# A nanobody against a cytoplasmic protein from Pezizomycotina

A glutamate projects from a short helix of this fungal cytoplasmic protein, next to a tyrosine and near a loop carrying phenylalanines. The site offers a nanobody both polar partners and nonpolar surface. The structures and binding effects described here, however plausible, are computed rather than measured.

Target sequence: MSEQESSPNYGRPLTDATLTIRVIKSFEYRTCKNAVLHHLDLTTLTAGELKEKVREHVKTMSGWKVYKNLELDTLKLYTKAQGTKTSNLIINMEDKDDSFVFRDDAKTLAEYGCEHETEISFFNWEAYAAFKANPVEKW

Starting nanobody sequence: QVQLQESGGGLVQAGGSLRLSCKASGITLSDYNVTWYRQAPGKERELVALITIFGSTNTVDSVKGRFTISRDNVQNTVYLEMNNLKPEDTAVYYCNAFHIGSGSDYWGQGTQVTVSS

Predicted starting complex, target first:
């Protein structure tokens, strides 16, 4: 009888996961800063609660001064696993009809398909809509 | 008309297996995150497993290694393969199809799973 050996674990369970929240200051200048949140229960944490956790993080943690006045209102899936992580992308634009945007604040992050090490963008909707309509990057 | 129909439930002895199906009409399930929930009498509904529009899957710890979710796009059906069943798995199992972009979701009516000791 083999020892109790599970399959290689690619990540932590949904109930004790880490998320990276890419807080976007500017689409045009590609400025963002990551908030890494640990020990999250994705089966109970809602999108609305995540927004509040990140807003509080931005208000209270050192290093976030230039982000404090942003109107952060929208979460969008940044990665599905590995395929869209490039230094050239400020935000994932591979979705159709904004299908990666989290539109229901009452749904849990697990229901949105988030898992350990999922990256999620957090930004202002109007700035995003303007960027989509005229996707000019400035440096 | 959108409908989700669960099937494959029943009575099984502990250690046994069942495969649940969630077949959709009126929508293309591959455009939806599909989640299996369960609800035992007197308990809150709880998430069991999900498959995303990207095809990635996840299960909660209490059933990890025993339950597997999969999708058959040709049949427009999502499955929950349940192995090594335990009496605590006894519940009504529901599938939910959730469209992230619109926020729309649909529910099936549920299928009973009963695991006897």
């Amino acid at each position: 009888m083999s020892e109790q050996e599970s399959s290689p674990n690619y990540g932590r369970p949904l109930t004790d996961a880490t998320l990276t929240i890419r807080v976007i200051k500017s689409f045009e200048y590609r400025t963002c800063k990551n908030a890494v949140l640990h020990h999250l229960d994705l089966t109970t944490l809602t999108a609305g609660e995540l927004k509040e956790k990140v807003r509080e993080h931005v208000k209270t943690m050192s290093g976030w001064k230039v982000y404090k006045n942003l109107e952060l209102d929208t979460l969008k899936l940044y990665t599905k696993a590995q395929g869209t992580k490039t230094s050239n992308l400020i935000i994932n634009m591979e979705d159709k009809d904004d299908s990666f945007v989290f539109r229901d604040d009452a749904k849990t992050l697990a229901e949105y398909g988030c898992e350990h090490e999922t990256e999620i963008s957090f930004f202002n909707w109007e700035a995003y809509a303007a960027f989509k309509a005229n996707p000019v990057e400035k440096w | 008309q959108v409908q989700l129909q669960e099937s494959g439930g029943g009575l099984v002895q502990a250690g046994g297996s069942l495969r649940l199906s969630c077949k959709a009409s009126g929508i293309t399930l591959s455009d939806y995150n599909v989640t299996w929930y369960r609800q035992a009498p007197g308990k809150e509904r709880e998430l069991v497993a999900l498959i995303t529009i990207f095809g990635s899957t996840n299960t909660v710890d209490s059933v990890k290694g025993r339950f597997t979710i999969s999708r058959d796009n040709v049949q427009n059906t999502v499955y929950l393969e349940m192995n090594n069943l335990k009496p605590e798995d006894t519940a009504v199992y529901y599938c939910n199809a959730f469209h992230i972009g619109s926020g729309s979701d649909y529910w099936g009516q549920g299928t009973q799973v009963t695991v006897s000791s």

Residues are numbered sequentially along each chain, not by an antibody scheme. Every change is in the binder, and each trial is compared with the working design, the best so far.

At the outset, the binder's framework Tyr37 hydrogen-bonds to that glutamate, target Glu111, while its CDR1 Asn33 bonds to the backbone of target Glu111 and Tyr112. CDR2 lies against target Leu14, Leu77 and Phe100, and CDR3 runs along the target from Ser99 to Tyr112.

## Trial 1: Asn33→Ser/Ile53→Phe/Phe54→Gln

The Asn33→Ser/Ile53→Phe/Phe54→Gln variant is predicted to bind more weakly than the starting design. No reliable pose emerges. Serine may be too short for Asn33's hydrogen bonds, and polar glutamine removes the CDR2 ring that rested on target Leu77 and Phe100, but the effects cannot be separated.

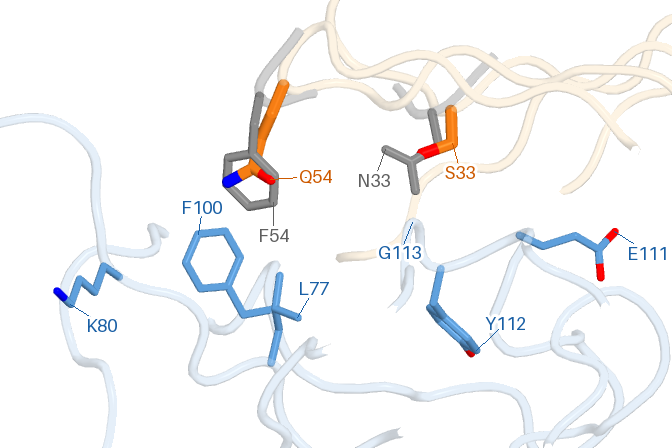
Phe54→Gln and Asn33→Ser near target Leu77, Phe100, Glu111 and Tyr112, with old side chains gray, new ones orange and target residues blue. Only one of the repeated predictions is pictured each time, with dashes for its possible hydrogen bonds; the discussion ignores those that don't recur across predictions.

## Trial 2: Asn33→Met/Phe54→Leu

If we introduce Asn33→Met/Phe54→Leu, we can expect looser binding. The binder's placement is again uncertain. Methionine cannot donate asparagine's side-chain hydrogen bonds, and leucine, though nonpolar, lacks a flat aromatic face. Either could be responsible.

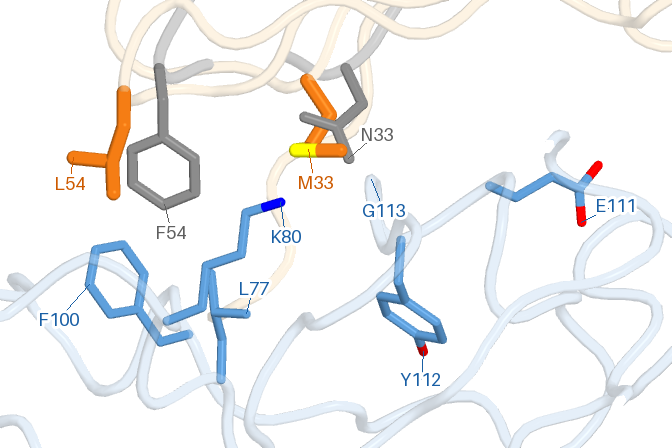
Asn33→Met and Phe54→Leu near target Leu77, Phe100, Glu111 and Tyr112.

## Trial 3: Phe54→Asp/Asn58→Tyr/Phe98→Trp

The prediction is that Phe54→Asp/Asn58→Tyr/Phe98→Trp weakens binding. With no dependable model of the complex, the cause stays open. Aspartate brings charge to a position that faced nonpolar target residues, while the larger side chains at CDR2 position 58 and CDR3 position 98 may crowd the interface.

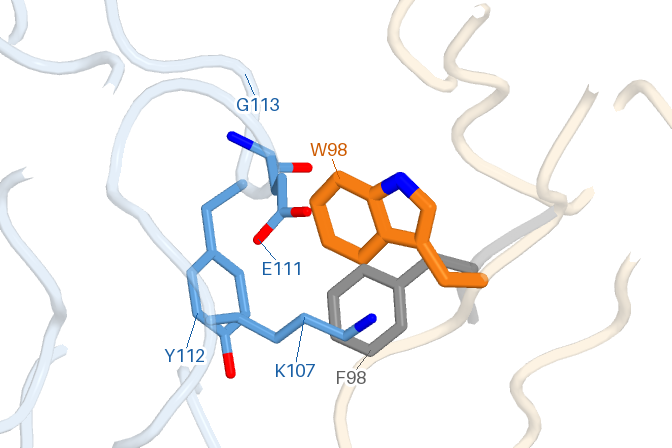
Phe98→Trp, laid onto the earlier design's pose, near target Lys107, Glu111 and Tyr112.

## Trial 4: Ile53→Phe/Ser102→Arg

Computed for Ile53→Phe/Ser102→Arg: tighter binding to the target. In CDR2, phenylalanine takes over isoleucine's contact with target Phe100, plausibly gaining from ring meeting ring. In CDR3, Ser102 only grazed target Arg103, and the arginine finds no lasting partner. Binder Leu50 now rests on target Glu111, while binder Thr52 eases off target Gly113. The contacts point toward Phe53, without isolating it. Both changes enter the working design.

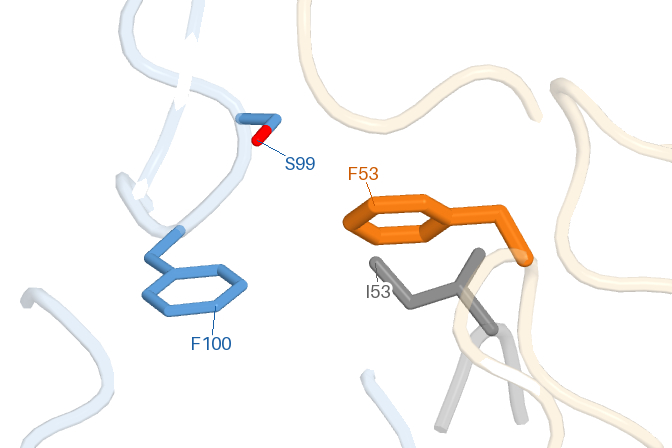
Ile53→Phe beside target Ser99 and Phe100.

## Trial 5: His99→Gly

The His99→Gly variant is expected to bind more weakly than the working design. Neither residue keeps a contact with the target, so the interface does not explain the result. Glycine may make CDR3 more flexible and costlier to hold in place. His99 stays.

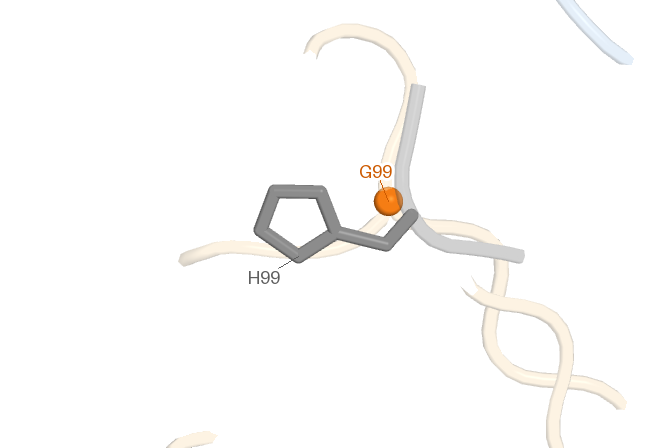
His99→Gly, with no target residue close enough to be drawn.

## Trial 6: Ile100→Met

With Ile100→Met, the modelled binding becomes much tighter. This CDR3 isoleucine touched target Ser99 and Tyr112; methionine keeps those contacts and also reaches target Phe100 and Phe102. Its longer, unbranched chain and polarizable sulfur probably suit the space among these aromatic rings. Binder Asp105 also settles against target Lys107, its salt-bridge partner. Met100 is carried forward.

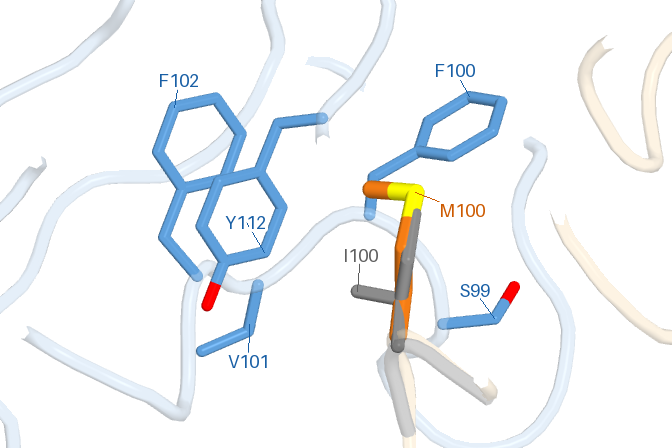
Ile100→Met among target Ser99, Phe100, Phe102 and Tyr112.

## Trial 7: Thr52→Ile/Phe98→Leu

Thr52→Ile/Phe98→Leu is predicted to weaken binding greatly. Where threonine brushed target Gly113, isoleucine presses on both it and Lys80. Leu98 keeps the ring's contacts with target Lys107 and Tyr112 but trades Asp104 for Glu111. Binder Leu50 leaves target Glu111, and binder Phe53 leaves target Ser99. Added bulk at 52, the missing ring at 98, or both may disturb the fit.

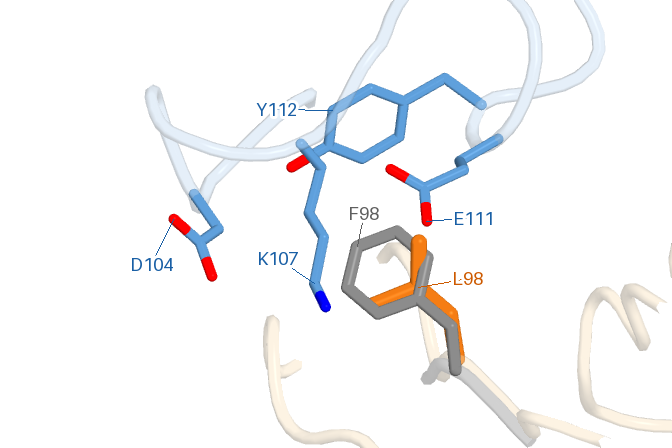
Phe98→Leu near target Asp104, Lys107, Glu111 and Tyr112.

## Trial 8: Thr52→Ser/Ser56→Glu

Computed for Thr52→Ser/Ser56→Glu: far weaker binding. Ser52 gives up a marginal contact with target Gly113. In CDR2, Ser56 merely skimmed target Lys80, whereas glutamate forms a salt bridge with it, lies against target Gln82 and hydrogen-bonds to the Gly83 backbone. Yet it also approaches the like charge of target Glu115, and binder Phe53 and Phe98 lose their respective contacts with target Ser99 and Asp104. Repulsion and poorer packing may outweigh the new bonds.

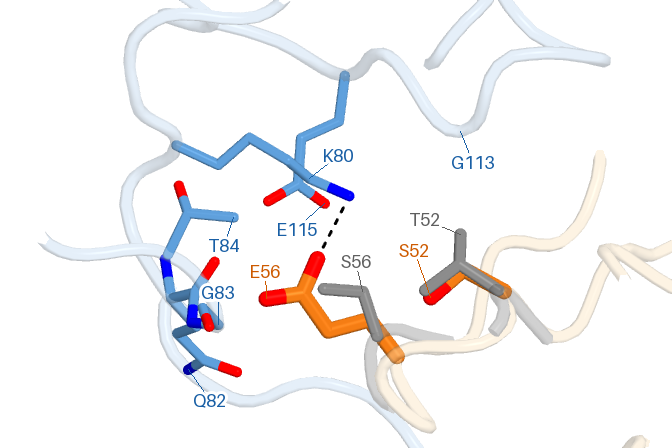
Ser56→Glu and Thr52→Ser near target Lys80, Gln82, Gly83 and Glu115.

## Trial 9: Ser56→Thr/Phe98→Leu/Arg102→Ser

The Ser56→Thr/Phe98→Leu/Arg102→Ser variant should, by prediction, bind far more weakly than the working design. Positions 56 and 102 make only glancing contacts before and after. Leu98 retains target Tyr112 but loses Asp104 and Lys107, and binder Asp105 no longer lies snugly against that lysine. As in trial 7, the lost ring is a likely cause, though it is not tested alone.

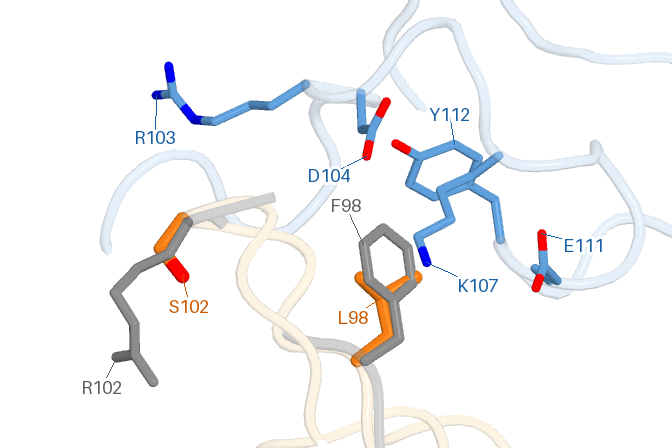
Phe98→Leu and Arg102→Ser near target Arg103, Asp104, Lys107 and Tyr112.

## Trial 10: Phe53→Leu/Asn58→His

If we introduce Phe53→Leu/Asn58→His, the expected result is much looser binding. Histidine preserves asparagine's contact with target Leu14 and hydrogen bond to Glu115, and also rests against that glutamate. Leu53, however, loses hold of target Ser99 and Phe100, which seems the likelier cost. Elsewhere, binder Leu50 slips off target Glu111, while binder Asn33 bonds to the target's Tyr112 backbone and binder Thr52 meets target Gly113.

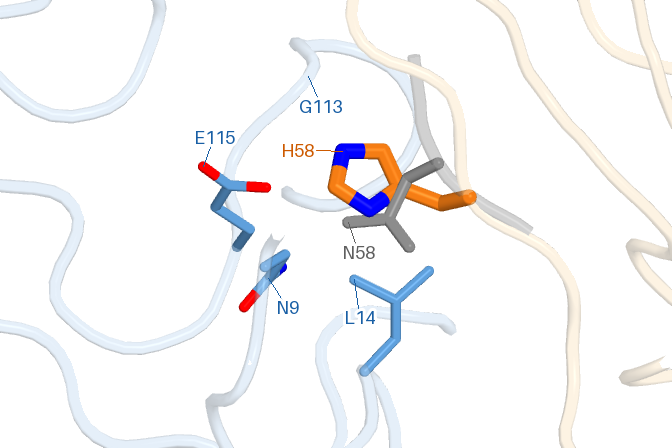
Asn58→His beside target Leu14, Gly113 and Glu115.

## Trial 11: Met100→Ile/Asp105→Ser

The modelling suggests that Met100→Ile/Asp105→Ser weakens binding sharply. No trustworthy pose is found. Isoleucine undoes the large gain of trial 6, and neutral serine cannot form Asp105's salt bridge with target Lys107. The bridge's own share remains unknown.

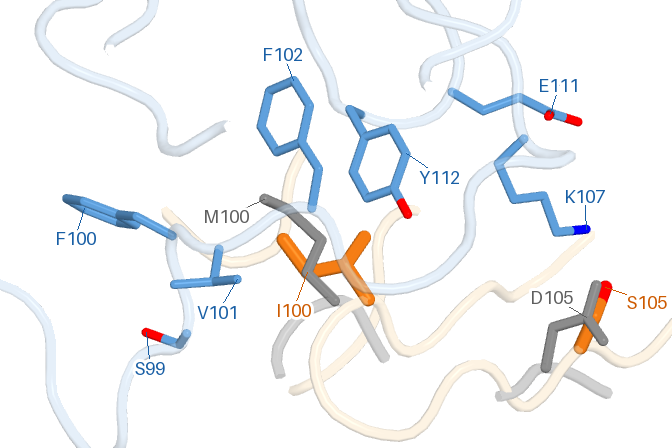
Met100→Ile and Asp105→Ser near target Phe100, Phe102, Lys107 and Tyr112.

## Trial 12: Thr52→Ala/Ser56→Thr/Asn58→Leu

Computed for Thr52→Ala/Ser56→Thr/Asn58→Leu: tighter binding. Ala52 drops a faint contact with target Gly113, and Thr56 only grazes the surface. Leu58 surrenders the hydrogen bond to target Glu115 but spreads across target Leu14, Ala110, Gly113 and Glu115. Covering this patch may be worth more than a bond that competes with water, though the credit belongs to the set. All three changes join the working design.

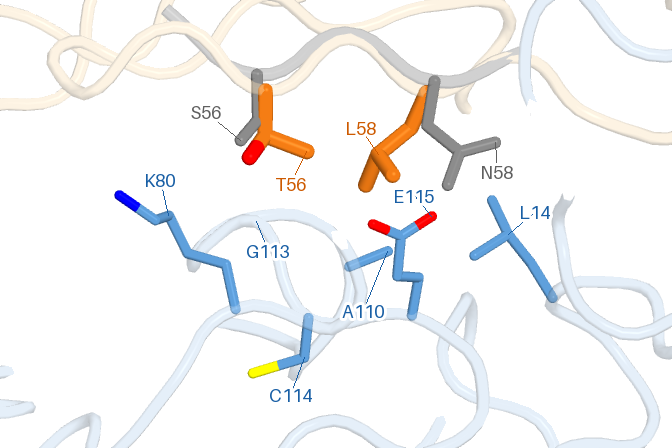
Asn58→Leu and Ser56→Thr near target Leu14, Ala110, Gly113 and Glu115.

## Trial 13: Leu50→Arg

The Leu50→Arg variant is predicted to bind far more weakly than the working design. It has no well-defined pose. Leu50, in CDR2, lay against target Glu111, so a positive charge might seem a natural partner. Arginine may instead be too long and too costly to dehydrate beside a glutamate already engaged by binder Tyr37.

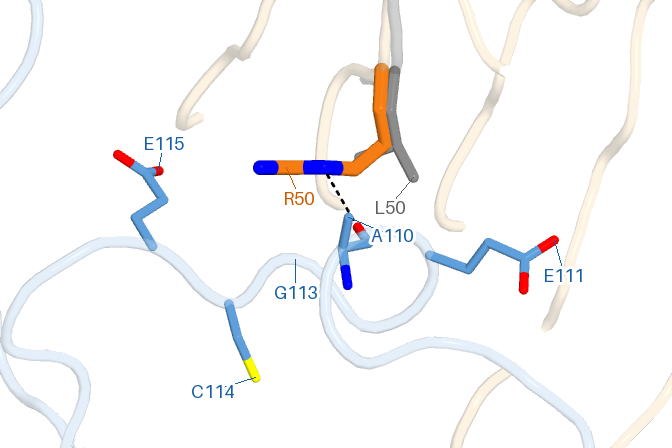
Leu50→Arg near target Ala110, Glu111 and Glu115.

## Trial 14: Met100→Ile

With Met100→Ile alone, we can expect much looser binding. Isoleucine touches target Ser99, Phe100 and Tyr112 but falls short of Phe102. Binder Phe54 also loses target Phe100, and binder Phe98 loses target Asp104. This mirrors trial 6 and suggests that methionine's reach helps seat the neighboring rings.

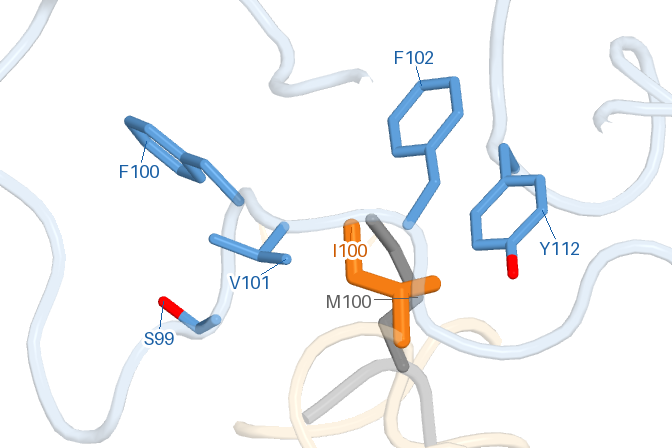
Met100→Ile among target Ser99, Phe100, Phe102 and Tyr112.

## Trial 15: Phe53→Gly

Phe53→Gly is predicted to weaken binding severely. The ring covered target Ser99 and Phe100, and glycine makes no sustained contact in its place. This single change supports the importance of Phe53, although a more flexible CDR2 may add to the loss.

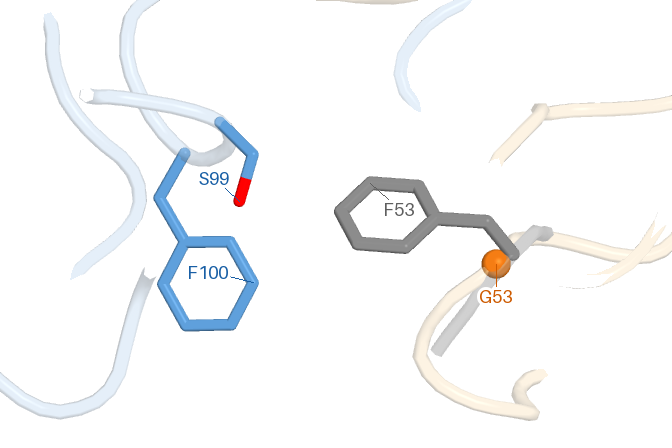
Phe53→Gly beside target Ser99 and Phe100.

## Trial 16: Thr56→Ser/Phe98→Gly/Met100→Glu

Computed for Thr56→Ser/Phe98→Gly/Met100→Glu: far weaker binding. The binder cannot be placed with confidence. Thr56 had only light contacts, so the CDR3 changes are the likelier causes: glycine removes the ring from target Asp104, Lys107 and Tyr112, and glutamate would put a charge among the target's aromatic residues.

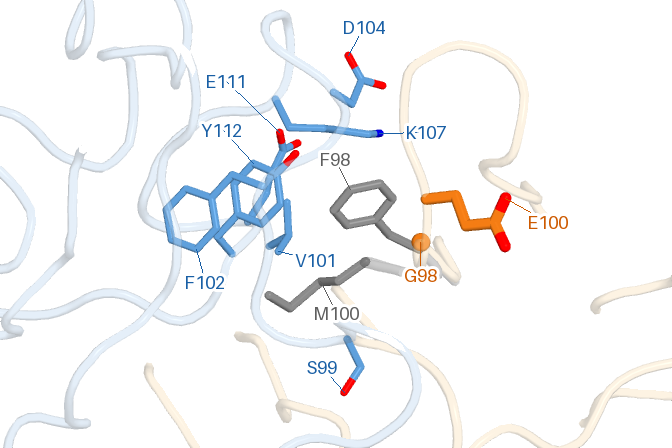
Met100→Glu and Phe98→Gly, laid onto the earlier design's pose, near target Phe102, Asp104, Lys107 and Tyr112.

## Trial 17: Phe54→Trp

The Phe54→Trp variant is expected to bind about as well as the working design. Tryptophan keeps phenylalanine's contacts with target Leu77 and Phe100 and exchanges Lys80 for Gly113. The site apparently admits a larger ring without rewarding it, and Phe54 stays.

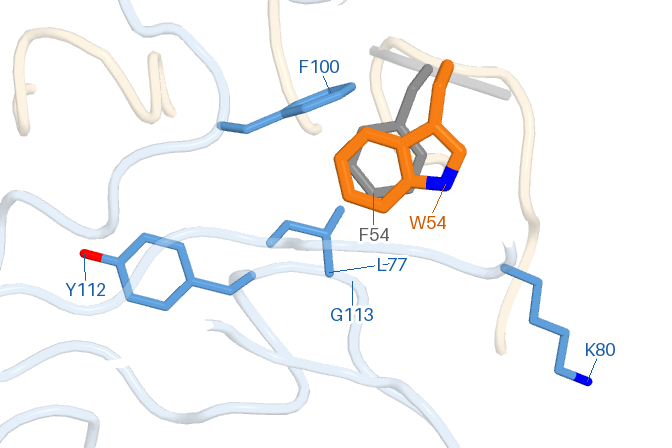
Phe54→Trp near target Leu77, Lys80, Phe100 and Gly113.

## Trial 18: Phe54→Tyr/Asn96→His/Gly101→Arg

If we introduce Phe54→Tyr/Asn96→His/Gly101→Arg, predicted binding holds roughly steady. Tyr54 preserves the ring's contacts and adds hydrogen bonds to the backbone of target Tyr112 and Gly113. In CDR3, His96 remains peripheral, like the asparagine. Arg101 keeps glycine's backbone bond to target Arg103, lies along target Asp97 and Ser99, and bonds to the Asp97 backbone. The cost of shedding water and ordering side chains may cancel these additions. The working design is unchanged.

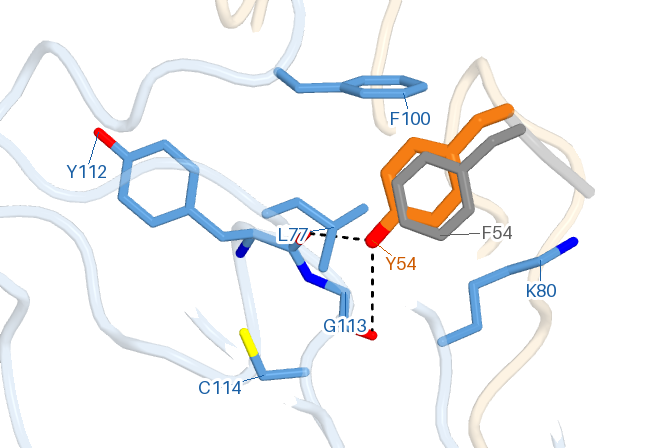
Phe54→Tyr near target Leu77, Phe100, Tyr112 and Gly113.

## The resulting design

The best design overall comes from trial 12 and carries Thr52→Ala/Ile53→Phe/Ser56→Thr/Asn58→Leu/Ile100→Met/Ser102→Arg. It is predicted to bind far better than the starting nanobody, with a confidently modelled interface.

Final sequence: QVQLQESGGGLVQAGGSLRLSCKASGITLSDYNVTWYRQAPGKERELVALIAFFGTTLTVDSVKGRFTISRDNVQNTVYLEMNNLKPEDTAVYYCNAFHMGRGSDYWGQGTQVTVSS

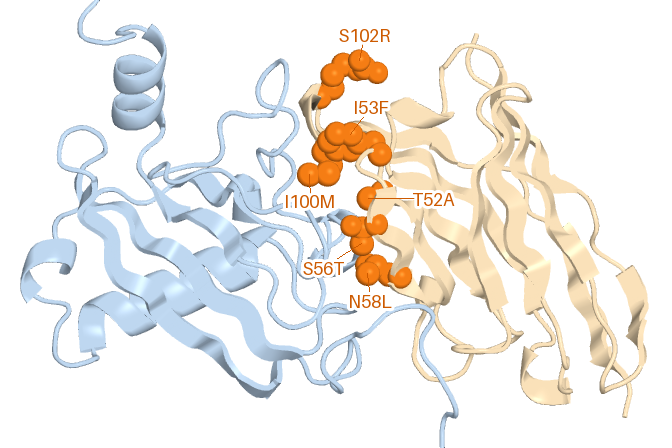
The final complex, with the target pale blue, the binder pale orange and the side chains that differ from the start as orange spheres.

## What this target wants from a binder

The predictions favor close nonpolar packing around the target's Phe100, Phe102 and Tyr112. The clearest preference is for methionine at binder position 100, where it reaches all of these rings. Phenylalanine is favored at 53, against target Ser99 and Phe100, and probably at 98, against target Lys107 and Tyr112. Position 54 appears to need an aromatic ring, with phenylalanine, tryptophan and tyrosine all accommodated. Leucine suits position 50, beside target Glu111, and leucine at 58 does well over target Leu14 and Ala110 when accompanied by Ala52 and Thr56.

The final model also retains a polar network: binder Asn33 and Tyr37 bond to target Glu111, the binder's backbone at 101 to target Arg103, and binder Asp105 to target Lys107. Keeping these is prudent, though none is tested in isolation.

The predictions disfavor arginine at binder position 50, glycine at 53 or 99, and isoleucine at 100. With less certainty, they also argue against losing the rings at 54 and 98, or placing acidic side chains at 56 and 100. On this surface, extra hydrogen bonds and salt bridges appear to offer less than a well-fitted nonpolar side chain.